Our target is a protein from Sphingobacterium, annotated as an RsbT co-antagonist protein RsbRD N-terminal domain-containing protein. The site we are looking at has two parts: a helical stretch with exposed aromatic and polar side chains, and a loop where a phenylalanine sits among acidic residues.

Here is the target sequence: MGLSFKKDVLMNWIEEIGKFLRIWTEGHDAFTEPTDPAVFEDAYEKFFEKSRTYFLNLSENELSAYLKTDLQIQQLHPLALTLLFDGLNATDGNQENLLRKAKFILNLAMAETASFAFQDYQYLAMIDNKLKSL

And here is our starting design, a helical minibinder of 81 residues: SPLEAAAVYAEQLSEMQKILAALRAAGLKGTDEYKRIRQEMFDFVREYTEAGERGDPERMAELVEEAEEVKRRGRRFLRAN

A model of the two together, with the target as the first chain:
């Protein structure tokens, strides 16, 4: 009962954040149209119960601890993509911070799940390309 | 390698996005040519990802050549307007 309950809640969470992320992973407009920054702020609150500022203020060590103690492994990749798309959209001076955190988490997610999809290499390359142009 | 192929993708995508941004800044967002170039960029995104997932470097090279032609056509359109 307890494991089934937690599994159902986690699967619902994965489905709901997946719907949100498909705006960018499958939505053509996300590559050519700016997104309202409130969209990302609302996503952090809804899915992670944290403000965007909370994530921006984490040091590398604090981020690593948060990922290991507060999240399930299956939540790492969705968080990485949220920070990635937030960072790619950002015009508020937080782009580098968001993209570096997205890269860190994405690498961790790939290693922890032993999942090396080509699309995740594409996301890493997009991060590197953007960071190089700063 | 998958890392090298992903780097090529990111560069091509970035260049196509810059061309579309320049066309928007020139007031050309409503044109049939803008819509065509935008759709070709999305086709590239989908097809390159699919080719990379199945390990098809010949198809990936073809897609890069197609992306280069899309970019050349976009630059010509920008210059003509």

The binder's first two helices face the target's helical stretch, from F118 to M126, and also reach the target loop around F31. All the structures and binding effects we discuss are computed predictions, not measurements. Each variant is built on the running best and compared with it, and mutations always refer to the binder.

## Q17K

Upon Q17K, the complex with the target is predicted to form more readily. In the binder's first helix, Q17 donates a hydrogen bond to the backbone of target F31. Lysine gives that up and lies against target A30 and F31. Its long hydrocarbon stem may suit this surface, and its charge may suit the acidic loop, although no salt bridge from it appears. We carry Q17K forward.

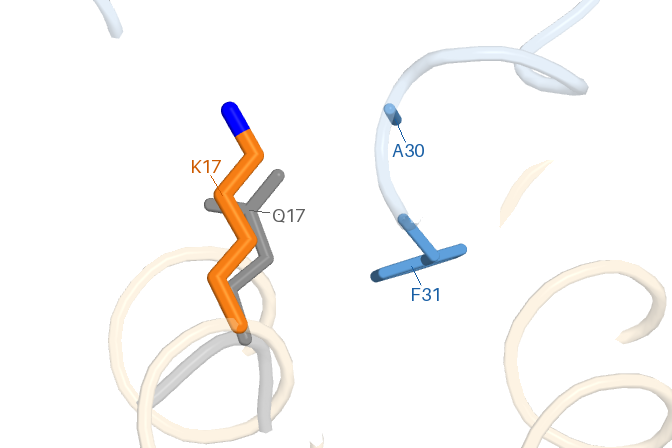
Q17K beside target A30 and F31, with the old side chain gray, the new one orange and target residues blue, as in all the close-ups. Each close-up shows one of several predicted models, with close polar atoms joined by dashes; some don't hold up in repeat predictions, and the text doesn't count them.

## E11Y/R38E

In mutant E11Y/R38E, predicted target binding is essentially preserved. Position 11, in the first helix, only grazes target N129 with either side chain. In the running best, R38 on the second helix brushes target H28, F31 and T32, and glutamate keeps just a light touch on T32. Binder F42 also loses target G27, and binder M60 loses target F118. Both mutated residues are peripheral in this model, which may explain the tolerance. The running best stays.

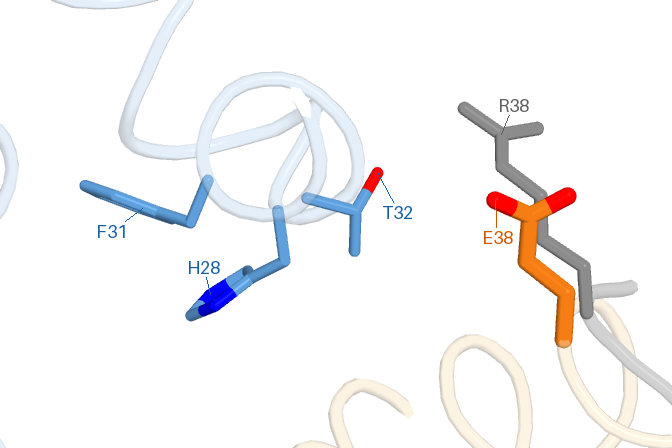
R38E with target H28, F31 and T32.

## P2S/L20V

Next is the P2S/L20V variant, whose modelled binding is on par with that of the running best. At the start of the first helix, P2 rests on target Y121, and serine reaches both Y121 and F118. Farther along, shortening L20 to valine shifts its contact from target F31 to T32. Binder F42 picks up T32 too, while M60 leaves F118. These exchanges seem to balance, and we keep neither mutation.

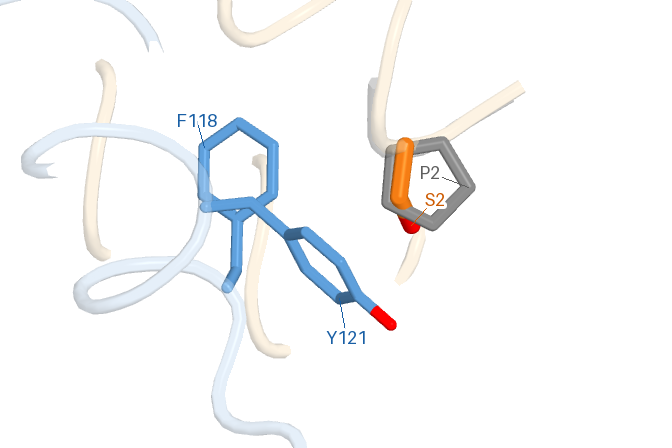
P2S with target F118 and Y121.

## Y9L/R24L

Following Y9L/R24L, the complex is predicted to be far less stable. Both positions lie in the first helix, where Y9 covers target Q122 and M126 and R24 hydrogen-bonds to the backbone of target F31. Leucine offers neither the broad ring nor the hydrogen-bond donor. The variant has no reliable bound arrangement, and we cannot tell which loss matters more. We set it aside.

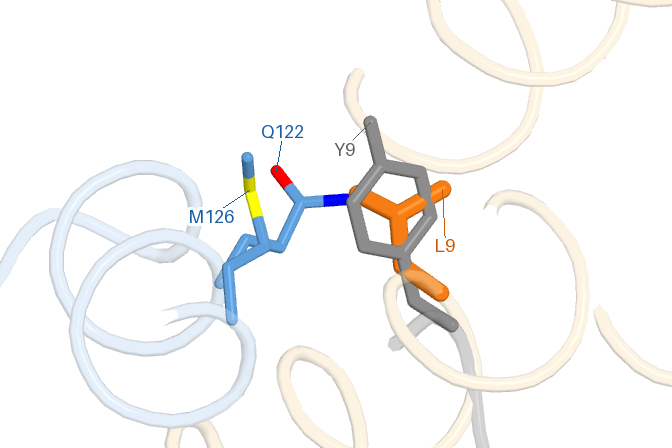
Y9L with target Q122 and M126, the variant laid onto the earlier design's pose.

## P2W/A6W

The predicted affinity of P2W/A6W, set against the running best, comes out far behind. Binder P2 touches target Y121, and A6, one turn along, nestles against Y121 and Q122. Tryptophan might seem a natural partner for an exposed tyrosine, but this variant cannot be placed on the target with confidence. Crowding is plausible, though the pair alone does not tell us where. Neither mutation is kept.

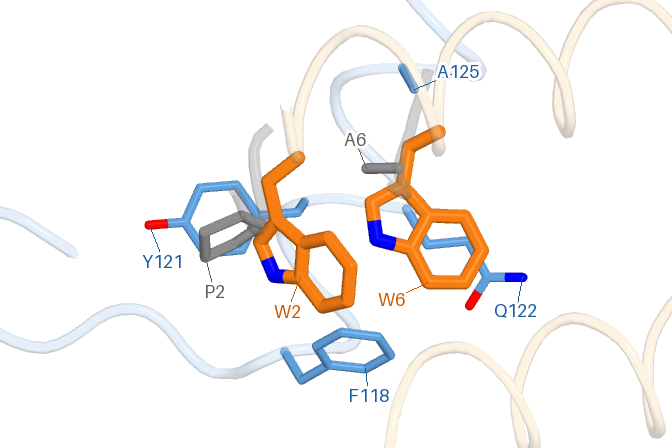
P2W/A6W with target F118, Y121, Q122 and A125.

## L13K/G52D

Upon L13K/G52D, the complex is expected to form much less readily. L13, in the first helix, spans the two parts of the site by touching target F31 and M126. G52, in the second, just skims target F118. Both mutations put charge next to hydrophobic side chains, where shedding water would be costly. No dependable docking emerges, and either could be responsible. We leave both behind.

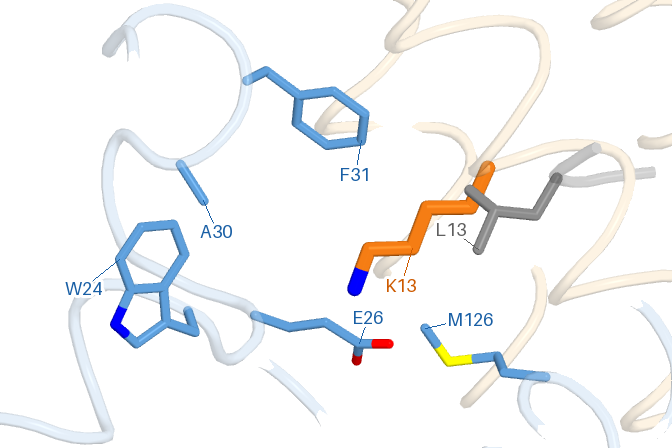
L13K with target W24, E26, A30, F31 and M126.

## T49L

In mutant T49L, predicted target binding is greatly diminished. From the binder's second helix, T49 sits against target Q119 and Q122 and hydrogen-bonds to Q122. Leucine still touches Q119 but loses Q122 altogether. Because this is a single mutation, we can pin the result on this position: the glutamines appear to prefer a compact, polar partner to a larger, greasy one. Threonine stays.

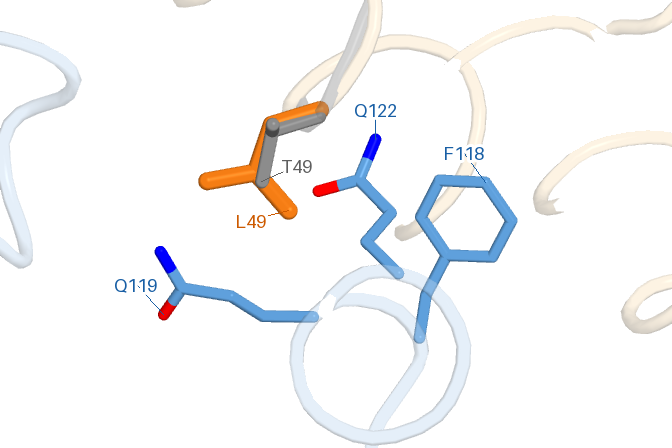
T49L with target F118, Q119 and Q122.

## A5I/M41R

Now consider A5I/M41R, whose computed binding is far weaker than that of the running best. A5 in the first helix meets target F118, and M41 in the second meets target F31. Isoleucine brings branching close to the backbone, while arginine replaces a flexible hydrophobic contact with a charged group. Either might disturb the fit, but with no trustworthy model of the complex we cannot separate them. The pair is dropped.

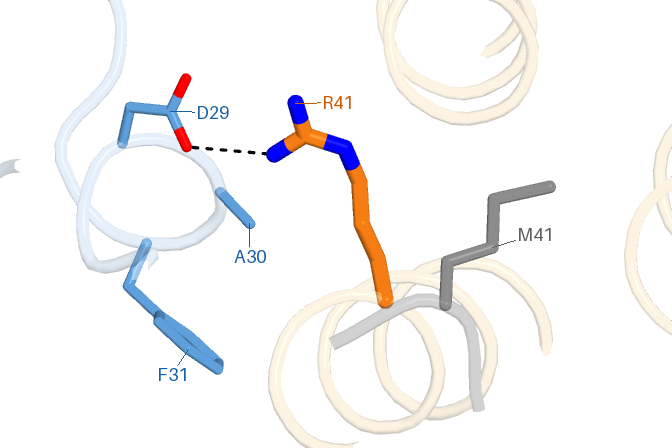
M41R with target D29, A30 and F31.

## A6W

Following A6W alone, the complex is predicted to be far less stable. The alanine's snug contact with target Y121 and Q122 gives way to no convincing bound arrangement at all. So this mutation is enough to produce a loss like the one we saw with P2W/A6W. The likely reason is that the helices approach too closely here to admit an indole ring. We keep alanine.

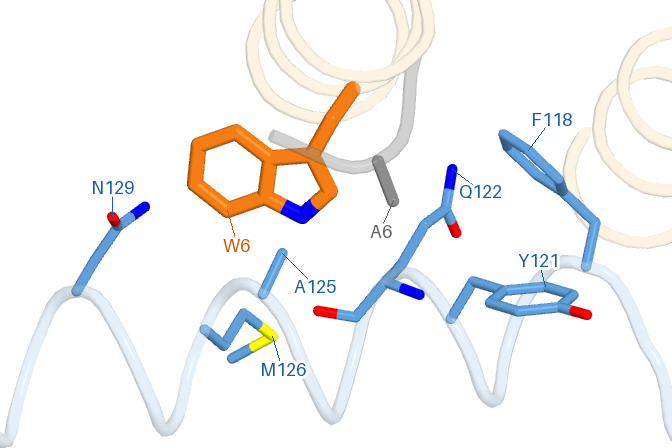
A6W with target F118, Y121, Q122, A125, M126 and N129.

## A6S

The modelled affinity of A6S comes out behind the running best. Serine retains the contacts with target Y121 and Q122 and even adds a hydrogen bond to the Q122 backbone, while binder M60 loses F118. Perhaps that bond does not repay the cost of burying a hydroxyl, and serine also favors a helix less than alanine does. Taken with the larger loss for tryptophan, this suggests that position 6 should be both small and nonpolar. Alanine remains.

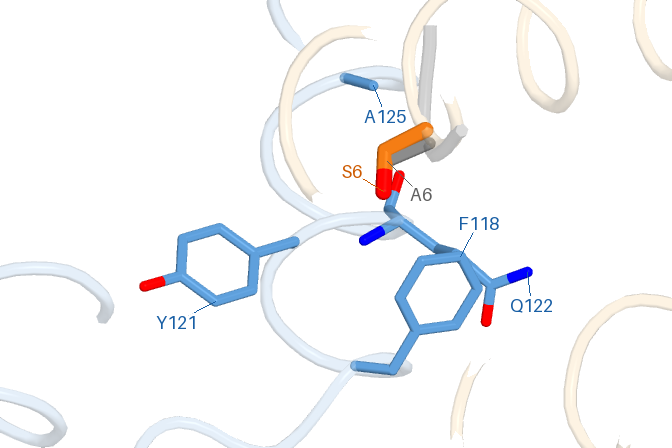
A6S with target F118, Y121, Q122 and A125.

## L3K

Upon L3K, the complex is predicted to form about as readily as before. Near the binder's N-terminus, lysine lies against target Y121 just as leucine does. Elsewhere, binder R38 settles onto target T32 and M60 leaves F118. At this edge of the interface, the lysine stem can probably supply the contact while its charge stays in water. The running best is unchanged.

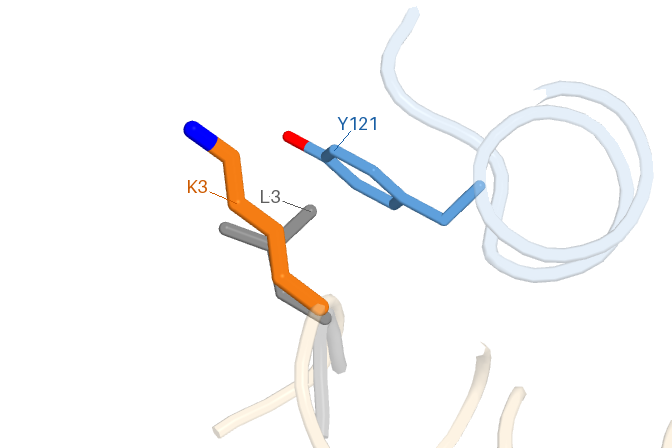
L3K with target Y121.

## A10M

In mutant A10M, computed target binding is sharply diminished. A10, in the first helix, fits against target A125 and M126. Methionine keeps both and extends to N129, but look at its neighbors: binder Y9 and L13 both lose M126, and F42 loses target G27. The longer side chain seems to gain its own contact by wedging the surrounding surfaces apart. We do not keep it.

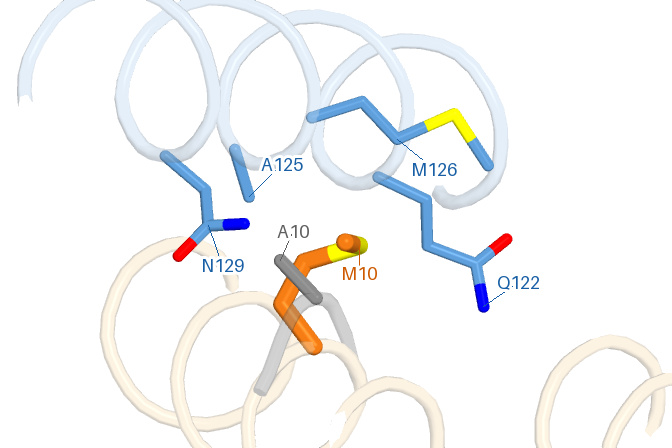
A10M with target Q122, A125, M126 and N129.

## L20A/F42K

We turn to L20A/F42K, whose predicted binding is stronger than that of the running best. Alanine at position 20 still touches target F31. On the second helix, F42 lies against target G27, H28 and F31, whereas lysine lies against D29 and F31. Binder R24 now also rests on target T32, and Y34 gains a hydrogen bond to the F31 backbone.

Less bulk may let the loop settle closer, and lysine puts a positive charge near acidic D29. We cannot divide the credit between the mutations, so both join Q17K in the running best.

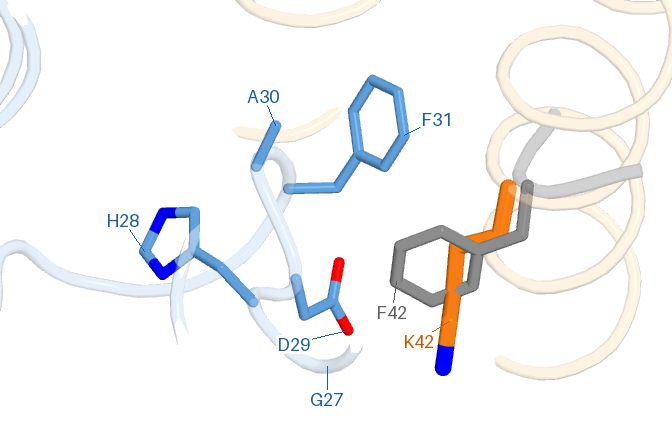
F42K with target G27, H28, D29, A30 and F31.

## A10Y/M41Y

Following A10Y/M41Y, the complex is expected to be much less stable. Tyrosine at position 10 trades target A125 for N129 while keeping M126, and tyrosine at 41 adds target A30 to the existing F31 contact. Binder L13 and M16 also reach A30, and Y34 leans on F31. However, Y9 loses M126, L13 loses F31, and E11 loses a hydrogen bond to target N129. This resembles the disruption with A10M, though M41Y may contribute. Neither is carried forward.

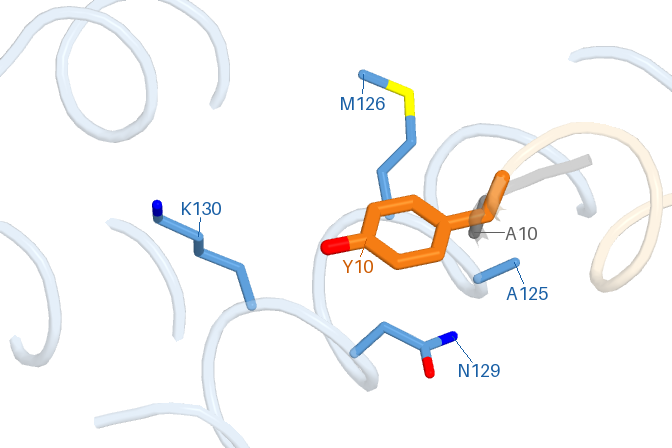
A10Y with target A125, M126, N129 and K130.

## A10L

The predicted affinity of A10L, set against the running best, comes out far behind. Leucine keeps target A125 and M126, and there are new contacts from binder R38 to target F31 and from E53 to target A117. Yet once more Y9 loses M126, L13 loses F31, and E11 loses its bond to N129. Every larger residue tried at position 10 separates Y9 from M126, which suggests that alanine lets its neighbors reach the target. It stays.

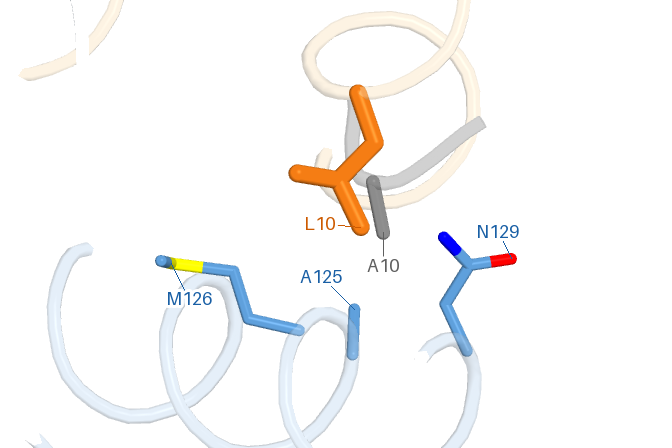
A10L with target A125, M126 and N129.

## A5L

Upon A5L, the complex is predicted to form about as readily as with the running best. Leucine keeps alanine's contact with target F118, and binder A6 now touches that ring as well. Position 5 apparently has room for a larger side chain, though isoleucine might behave differently. With no clear gain, we retain alanine.

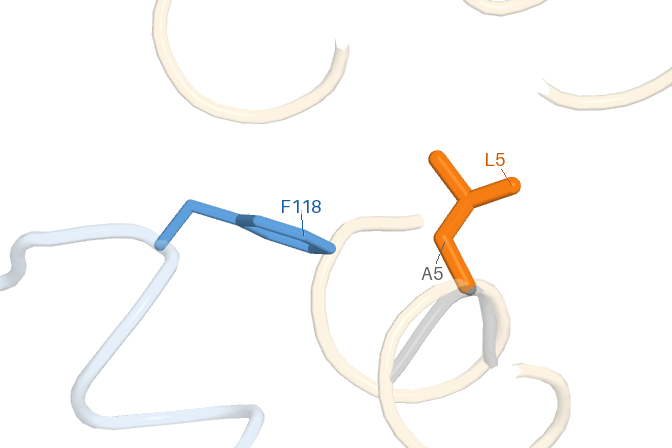
A5L with target F118.

## The overall design

The best design carries Q17K/L20A/F42K. Its predicted binding is far better than that of the start, and its interface is modelled with confidence.

Here is its sequence: SPLEAAAVYAEQLSEMKKIAAALRAAGLKGTDEYKRIRQEMKDFVREYTEAGERGDPERMAELVEEAEEVKRRGRRFLRAN

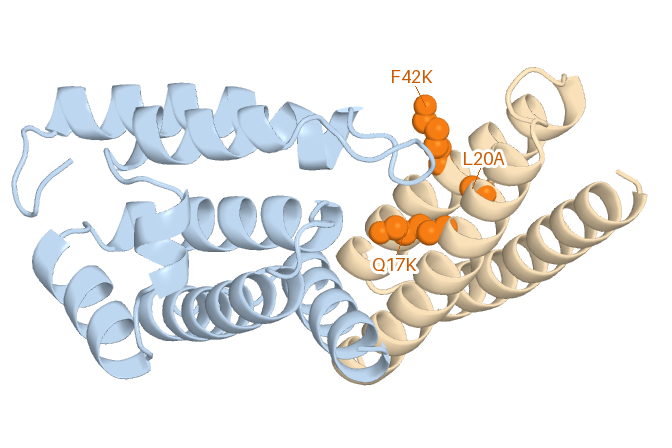
The whole final complex, with the target pale blue, the binder pale orange and the side chains that differ from the start as orange spheres.

So what does this target want? Along its helical stretch, the predictions favor a close fit, with alanine at binder positions 6 and 10 and a small hydrogen-bonding residue, T49, facing target Q122. Binder Y9 and L13 cover target M126, while A5, Y48, E53 and M60 gather around target F118. Positions 2, 3 and 5 tolerate some substitutions.

At the target loop, the predictions favor surrounding F31 with hydrocarbon, supplied by binder L13, M16, A20, M41, V45 and the stems of K17 and K42. Binder R24 and Y34 hydrogen-bond to the loop's backbone, and K29 and R38 pair with target E33 and D29, although the charge at 38 could be reversed in an earlier design with little predicted effect. The case for keeping Y9, L13, R24 and M41 is tentative, since each was changed only alongside another residue.

The predictions argue against bulk at positions 6 and 10, a hydroxyl at 6, and leucine in place of T49. Above all, they favor side chains that leave their neighbors' contacts with the target intact.